Researcher: The target is the uncharacterized protein AF_1724 from Archaeoglobus fulgidus: MEEKFRNCILGLAVGDALGMPVEGLSIENIRQLYGEVRDFLPSPYGDLNAGEWTDDTEQMVVLAESILETVYFDPENFAERLKRWFLETNSRRIGPSSTKAISNLMRGVHWTRAGVFSDTCGAAMRVAPIGLVYHFSLNLVERYAEISARVTHTGTAAIGGAVAVAVAIACNVLDFSDEEMLEEVLRRVEAYDNLLAEKIRYANEISDRDVEYAVEKLGNSISSLDVVPMAFYSYFAGKDFEESLIKAVNAGGDADSIAAICGAIKGAKGFAIPERWLEGLKDREFLEELATKLYELHMRIVKLT

The starting nanobody, numbered sequentially along its chain, is: QVQLQESGGGLVQAGGSLRLSCAASGFTFSEDAMGWYRQAPGKEREFVAAITSGGDTYYADSVKGRFTISRDNAKNTVYLQMNSLKPEDTAVYYCAAMYTEGYRYTEYWGQGTQVTVSS

Backbone model:
Amino acid sequence: MEEKFRNCILGLAVGDALGMPVEGLSIENIRQLYGEVRDFLPSPYGDLNAGEWTDDTEQMVVLAESILETVYFDPENFAERLKRWFLETNSRRIGPSSTKAISNLMRGVHWTRAGVFSDTCGAAMRVAPIGLVYHFSLNLVERYAEISARVTHTGTAAIGGAVAVAVAIACNVLDFSDEEMLEEVLRRVEAYDNLLAEKIRYANEISDRDVEYAVEKLGNSISSLDVVPMAFYSYFAGKDFEESLIKAVNAGGDADSIAAICGAIKGAKGFAIPERWLEGLKDREFLEELATKLYELHMRIVKLT
Amino acid sequence: QVQLQESGGGLVQAGGSLRLSCAASGFTFSEDAMGWYRQAPGKEREFVAAITSGGDTYYADSVKGRFTISRDNAKNTVYLQMNSLKPEDTAVYYCAAMYTEGYRYTEYWGQGTQVTVSS
Repeated sequence: MEEKFRNCILGLAVGDALGMPVEGLSIENIRQLYGEVRDFLPSPYGDLNAGEWTDDTEQMVVLAESILETVYFDPENFAERLKRWFLETNSRRIGPSSTKAISNLMRGVHWTRAGVFSDTCGAAMRVAPIGLVYHFSLNLVERYAEISARVTHTGTAAIGGAVAVAVAIACNVLDFSDEEMLEEVLRRVEAYDNLLAEKIRYANEISDRDVEYAVEKLGNSISSLDVVPMAFYSYFAGKDFEESLIKAVNAGGDADSIAAICGAIKGAKGFAIPERWLEGLKDREFLEELATKLYELHMRIVKLT
Repeated sequence: QVQLQESGGGLVQAGGSLRLSCAASGFTFSEDAMGWYRQAPGKEREFVAAITSGGDTYYADSVKGRFTISRDNAKNTVYLQMNSLKPEDTAVYYCAAMYTEGYRYTEYWGQGTQVTVSS
């Protein structure tokens, strides 16, 4: 169990760092510049070094630290920590919907009203700690994932995307088969957004097709309607962690979020992360310690109930 | 366009005080958060203090209890009162506005004012 927590957190960060250099590029642009991305690269914009991650991992850490403090998910605590993170971060890669929602919080808007009507993937990309800590109850995982998304996003695909990712992680920690996990994800997501549920189902159906076909059918924009299905496609299409992450990164578009989510879901299943990626990852020891703290919190909660 | 002008920097002895000011124009000052950041030579810019439009204040742990941020909406000015200054407070101090228009977020920075704390 603890290894699954570790690989989920590290897998998210590895995916983020792998996708970071190619964010916004098409598949064709990636082929022309790099051929196939298989390892960490520095940002072409000079803002980040190889193995450094972005707001995806940073916001996941914010959510993790919030629940480590409060034990149960507290949206007021999470909103307060997002404001502090936004003020203190040096990241220039914060998504537009998250930026607007946090700006509303900073203007004194209560968290129940600060979220923006948007389907961007910012809620799904950070939700992994909820799926890990509360995996003992899929209903609680769903509830907390929904509420955590609403702090910044009110779009149905954004909320459904956060639920999909959190539930998939929880199912994988519980050793569900891919079929059982997908069934649980689809049943819950369709209550939020039917199109998202259909695209996730289709991601599984086309898992034998190449990445170019998948991007054509599912998309690679910053929308949860694209990112979440592409992350599920990459999860199903790869035989191991490495194959899944290479497919996710080389999808282009919002590649860091596609790969971060894929890496989280794949890591939660217990797939081993290539050591070369762990050796190059920024703040590996911090992330490992974070995963251990989340595991210890989970164990403390289940002993009390 | 957003314009920010910092003033009040200078040389001060350890334990002394300075008050920084930032005059702002080109946006609705009373509706946006304002902040102070600093950058020492060879280091990354770091957060110092922020004040929201609602008047809530935030401080870096390194300055909490010593620095006070405030705003005067009538003068479109944000202040940083710095007390009990230490040599490690030596940096260029930047005023920042956290301006939003629709979904677009933009940070605007002043030119900075040097604060030097001698031991």

Modeller: All structures and outcomes here are computed predictions, not measurements.

Researcher: Does the Thr28Ile mutant, in the binder's CDR1, hold the target more tightly?

Modeller: Seemingly not; its predicted grip stays similar. The binder cannot be placed reliably on the target with either side chain, so the starting sequence remains the working design.

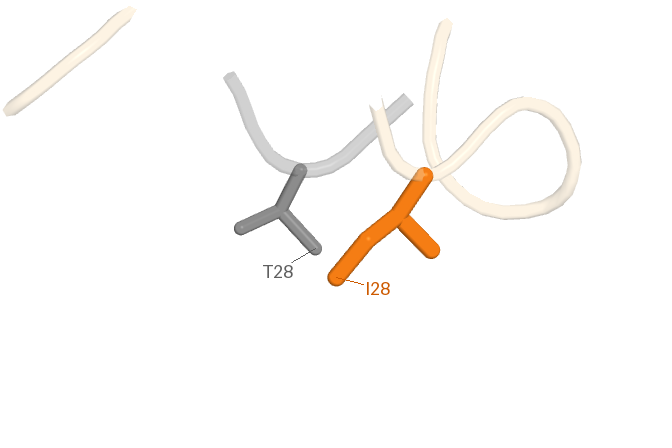
Thr28Ile, old side chain gray and new orange, with no target residue (otherwise blue) near enough to draw. Dashes in these pictures mark polar contacts in a single prediction; a bond that most other predictions lack is treated as absent in the text.

Researcher: Should Thr28Ile with Glu31Ser, also in CDR1, be considered a gain-of-binding mutant?

Modeller: Yes, predicted binding rises greatly, and this becomes the working design. The binder now adopts a credible pose, though neither new residue touches the target consistently. Thr28Ile alone changes little, so Glu31Ser appears to matter, perhaps together with it. The contacts do not explain why.

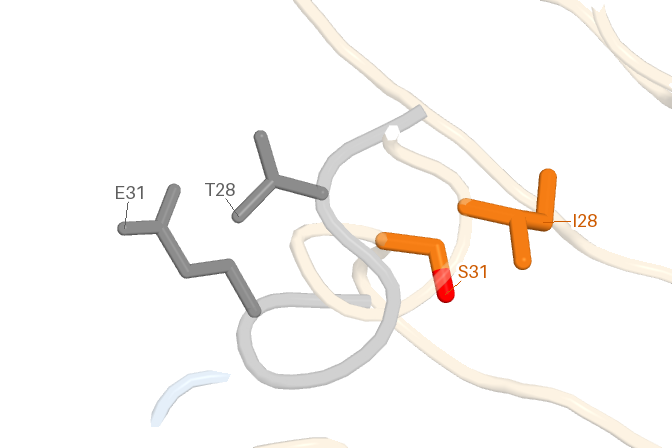
Thr28Ile and Glu31Ser, with the old binder overlaid on the new pose.

Researcher: Would Asp32Trp, in CDR1, be preferred over the working design?

Modeller: No, the working design is predicted to bind far better. Its Asp32 hydrogen-bonds to target Ser103, rests against Ser103 and Met106, and forms a salt bridge with Arg107. Tryptophan makes no lasting contact. Binder Tyr105 picks up target Arg92, while binder Tyr103 leaves target Val116. A small acid probably suits this polar, positively charged spot much better than a bulky ring.

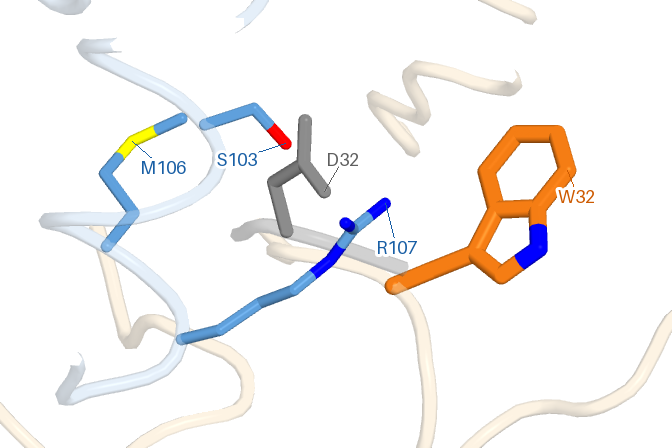
Asp32Trp with target Ser103, Met106 and Arg107.

Researcher: How does Phe27Ser, in CDR1, affect recognition of the target?

Modeller: Predicted recognition looks essentially the same, so Phe27 stays. Neither side chain reliably reaches the target. Binder Glu107 gains contact with target Arg92, while binder Thr100 loses its backbone hydrogen bond to target Arg107 and binder Tyr103 leaves target Val116.

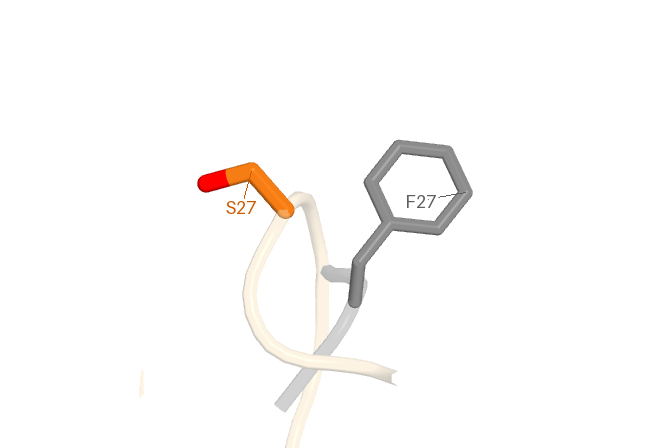
Phe27Ser in the binder.

Researcher: Is binding gained or reduced with nearby Phe29Ser?

Modeller: Neither; predicted binding is about unchanged, and the substitution is set aside. Position 29 has no stable target partner before or after. Target Arg107 loses its salt bridge to binder Asp32 and its hydrogen bond to binder Thr100, and target Val116 again loses binder Tyr103, with little apparent cost.

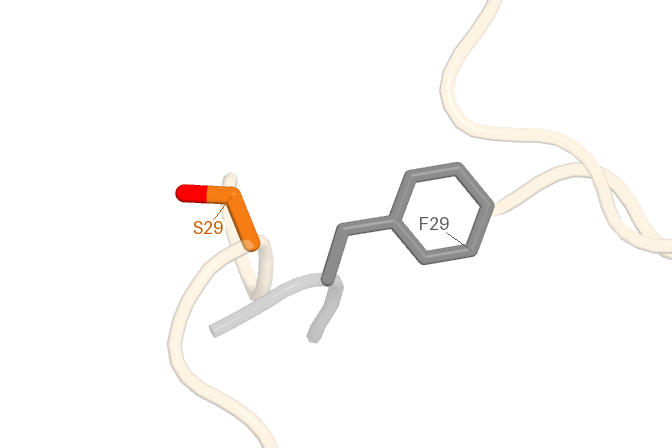
Phe29Ser in the binder.

Researcher: Does Ser30Glu, in the same loop, tighten the binder's hold?

Modeller: Seemingly not; the modelled grip is similar, so the working design stands. Serine only grazes target Arg107, whereas glutamate makes a backbone hydrogen bond to it, without a salt bridge. Binder Tyr58 and Tyr103 lose their packing against target Glu80 and Val116, respectively, which may offset that bond.

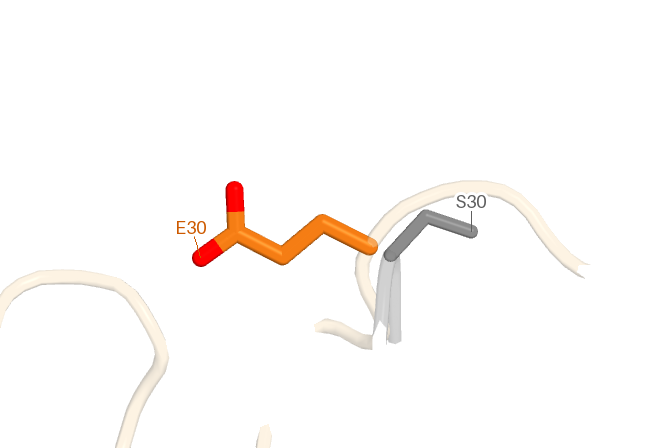
Ser30Glu in the binder.

Researcher: Does Ser30Asp with Met98Phe, in CDR3, count as a gain-of-binding mutant?

Modeller: Yes, it gains slightly in predicted binding, and both substitutions enter the working design. Asp30 turns a glancing contact with target Arg107 into a backbone hydrogen bond and a salt bridge. Phe98 settles against the hydrophobic target Leu87, which methionine only brushed. Either could help, although binder Thr100 loses its hydrogen bond to target Arg107, and binder Tyr103 its contact with target Val116.

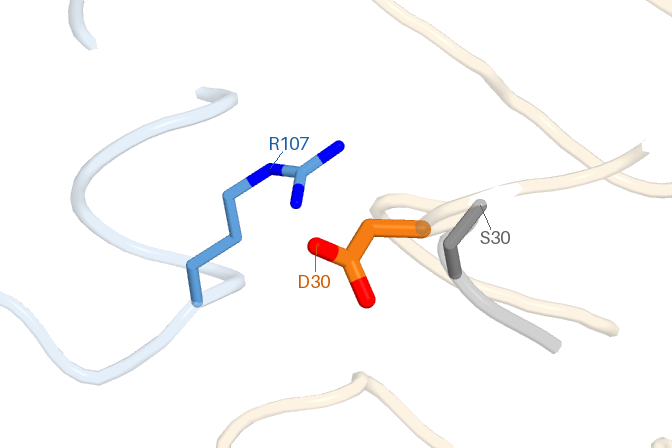
Ser30Asp with target Arg107.

Researcher: Would a mutant combining Phe27Ser, Asp30Glu and Phe98Met be preferable for engaging the target?

Modeller: No; neither it nor the working design is predicted to bind better, so nothing is carried forward. Position 27 remains unengaged. The longer Glu30 keeps the backbone hydrogen bond to target Arg107 but loses the salt bridge. Met98 now lies against target Leu87 as phenylalanine does, and binder Arg45 adds a backbone hydrogen bond to target Asn90.

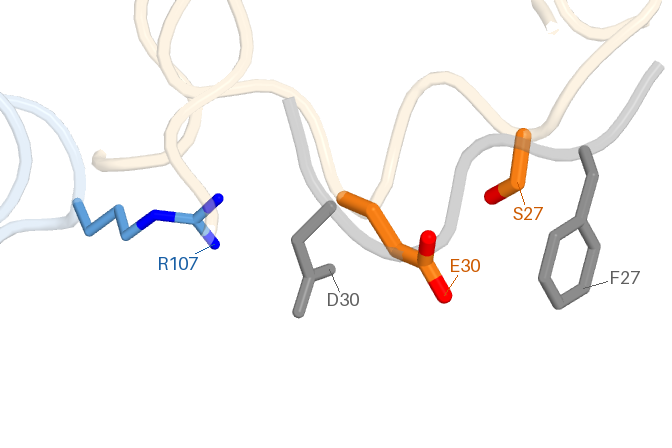
Asp30Glu and Phe27Ser with target Arg107.

Researcher: What do Phe29Ser and Phe98Met together do to recognition?

Modeller: It looks much the same in the prediction, and the working design stays. Position 29 still lacks a steady partner, and methionine again maintains contact with target Leu87, suggesting that either hydrophobic side chain can serve. Binder Tyr105 meets target Arg92, while binder Asp30 loses its salt bridge to target Arg107.

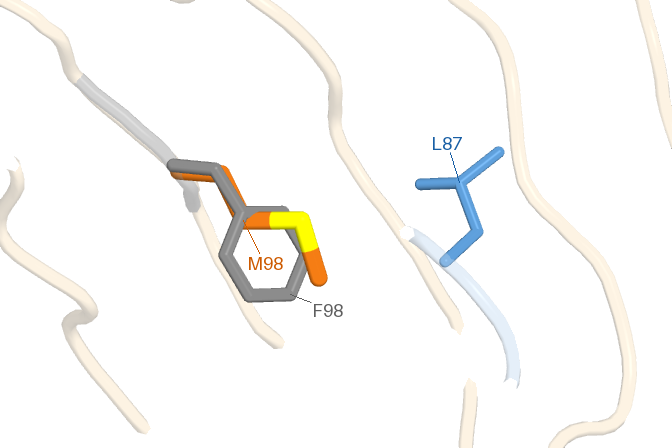
Phe98Met with target Leu87.

Researcher: Is binding gained or reduced with Gly54Val and Tyr59Met, both in CDR2?

Modeller: Neither; computed binding holds level, and neither is kept. Gly54 makes a backbone-to-backbone hydrogen bond with target Met106, which valine trades for packing against target Arg107 and Gly108. Position 59 keeps its backbone hydrogen bond to target Arg84, which presumably needs no particular side chain. Binder Asp30 loses its salt bridge, but binder Asp56 no longer sits near the like-charged target Glu80, so the effects may cancel.

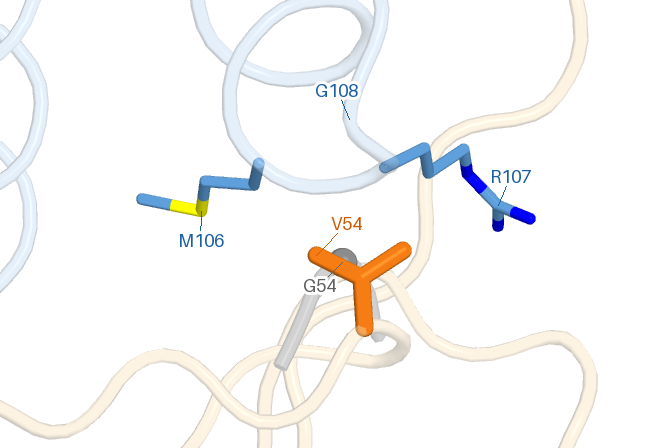
Gly54Val with target Met106, Arg107 and Gly108.

Researcher: Does a mutant with Asp32Trp and Phe98Ile hold on more tightly?

Modeller: Seemingly not; its predicted grip loosens greatly, and it is dropped. In the working design, Asp32 engages target Ser103, Met106 and Arg107, and Phe98 meets target Leu87. The mutant has no dependable pose at all. Asp32Trp is the likely cause, given its earlier effect alone, but isoleucine may contribute.

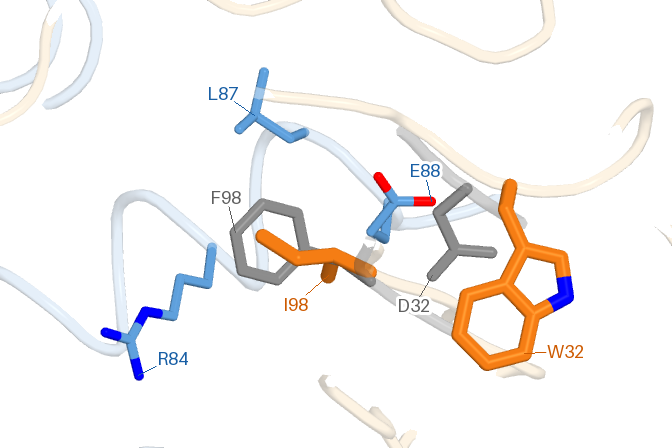
Asp32Trp and Phe98Ile with target Arg84, Leu87 and Glu88, the old binder overlaid on the new pose.

Researcher: Should Phe27Tyr with Phe29Ser be considered a gain-of-binding mutant?

Modeller: Yes, a slight gain is predicted, and both join the working design. Neither position contacts the target steadily before or after, and binder Asp30 loses its salt bridge to target Arg107. CDR1 becomes more polar, but the contacts leave the gain unexplained.

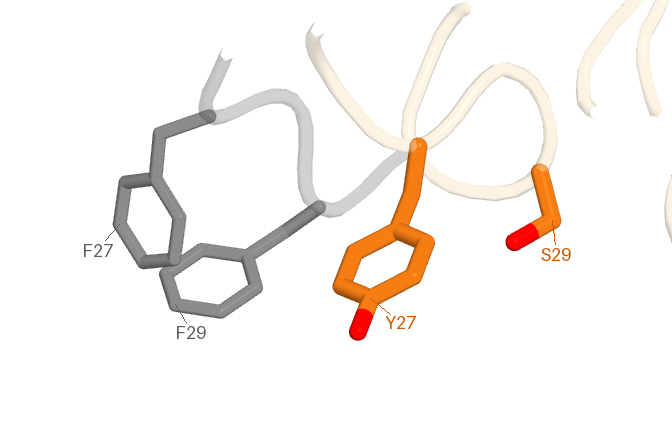
Phe27Tyr and Phe29Ser, with the old binder overlaid on the new pose.

Researcher: Would Ser29Asp, combined with Phe98Met and Arg104Thr in CDR3, be preferred over the working design?

Modeller: No; neither is expected to bind better, so the working design is retained. Binder positions 29 and 104 make no persistent target contact in either form, which may be why their charge changes are tolerated. Met98 once more preserves the packing against target Leu87.

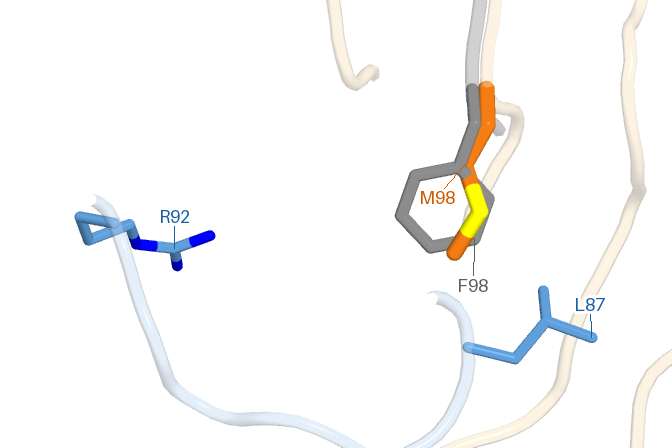
Phe98Met with target Leu87 and Arg92.

Researcher: How is recognition affected by Asp32Tyr together with Gly102Asp, in CDR3?

Modeller: Predicted recognition suffers, and the pair is not kept. Tyr32 lies against target Phe86, Ser103, Met106 and Arg107, but lacks aspartate's hydrogen bond and salt bridge. Position 102 only skims target Lys100 either way.

Binder Thr100 gains hydrogen bonds to target Ser103 and Arg107, as does binder Tyr105 to target Arg92. However, binder Asp30, Phe98 and Thr100 lose their respective contacts with target Arg107, Leu87 and Lys100. Replacing Asp32 with a ring plausibly hurts again, though this mutant does not separate the substitutions.

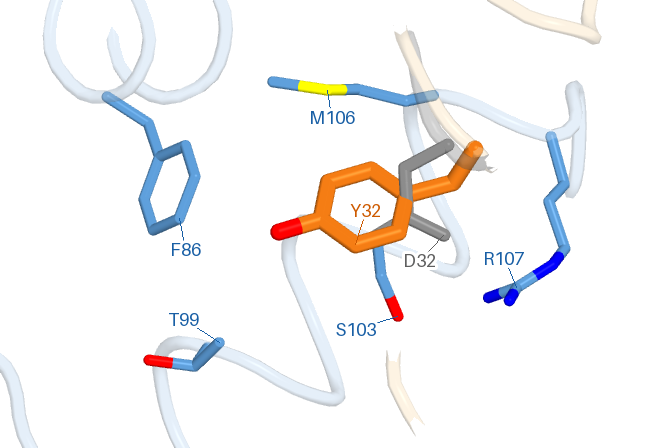
Asp32Tyr with target Phe86, Thr99, Ser103, Met106 and Arg107.

Researcher: Which design is best overall?

Modeller: The one carrying Phe27Tyr, Thr28Ile, Phe29Ser, Ser30Asp, Glu31Ser and Met98Phe. It has a confidently modelled interface and is predicted to bind far better than the start: QVQLQESGGGLVQAGGSLRLSCAASGYISDSDAMGWYRQAPGKEREFVAAITSGGDTYYADSVKGRFTISRDNAKNTVYLQMNSLKPEDTAVYYCAAFYTEGYRYTEYWGQGTQVTVSS

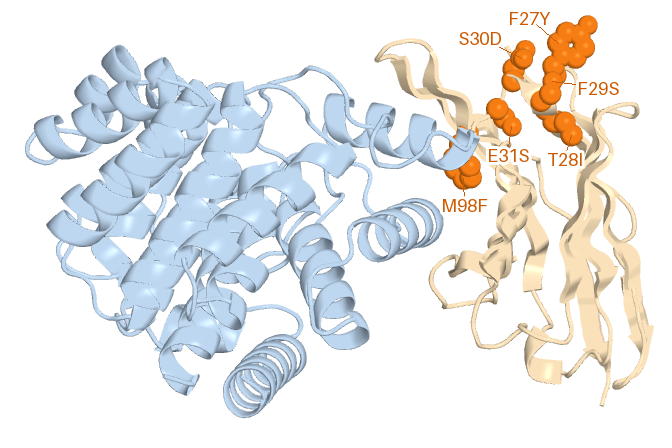
The final complex, target pale blue and binder pale orange, with side chains that differ from the start as orange spheres.

Researcher: What does this target want from a binder?

Modeller: The predictions favor a small acid at binder position 32, facing Ser103, Met106 and Arg107 on a target helix. Binder Asp30 adds a backbone hydrogen bond to that arginine, though its salt bridge seems dispensable. Target Leu87 suits a hydrophobic partner at position 98, either phenylalanine or methionine, alongside binder Phe47, Ala50 and Tyr58.

Other modelled contacts are untested by substitution. Binder Asp56, Asp61 and Glu107 pair with target Lys83, Arg84 and Arg92, respectively. Binder Tyr103 covers target Pro96, Ser97 and Lys100, and binder Tyr105 meets target Phe86 and Thr99.

The predictions also favor serine over glutamate at binder position 31, at least alongside Ile28, even without steady target contact. Above all, they favor keeping Asp32 and avoiding bulky aromatic side chains in its place.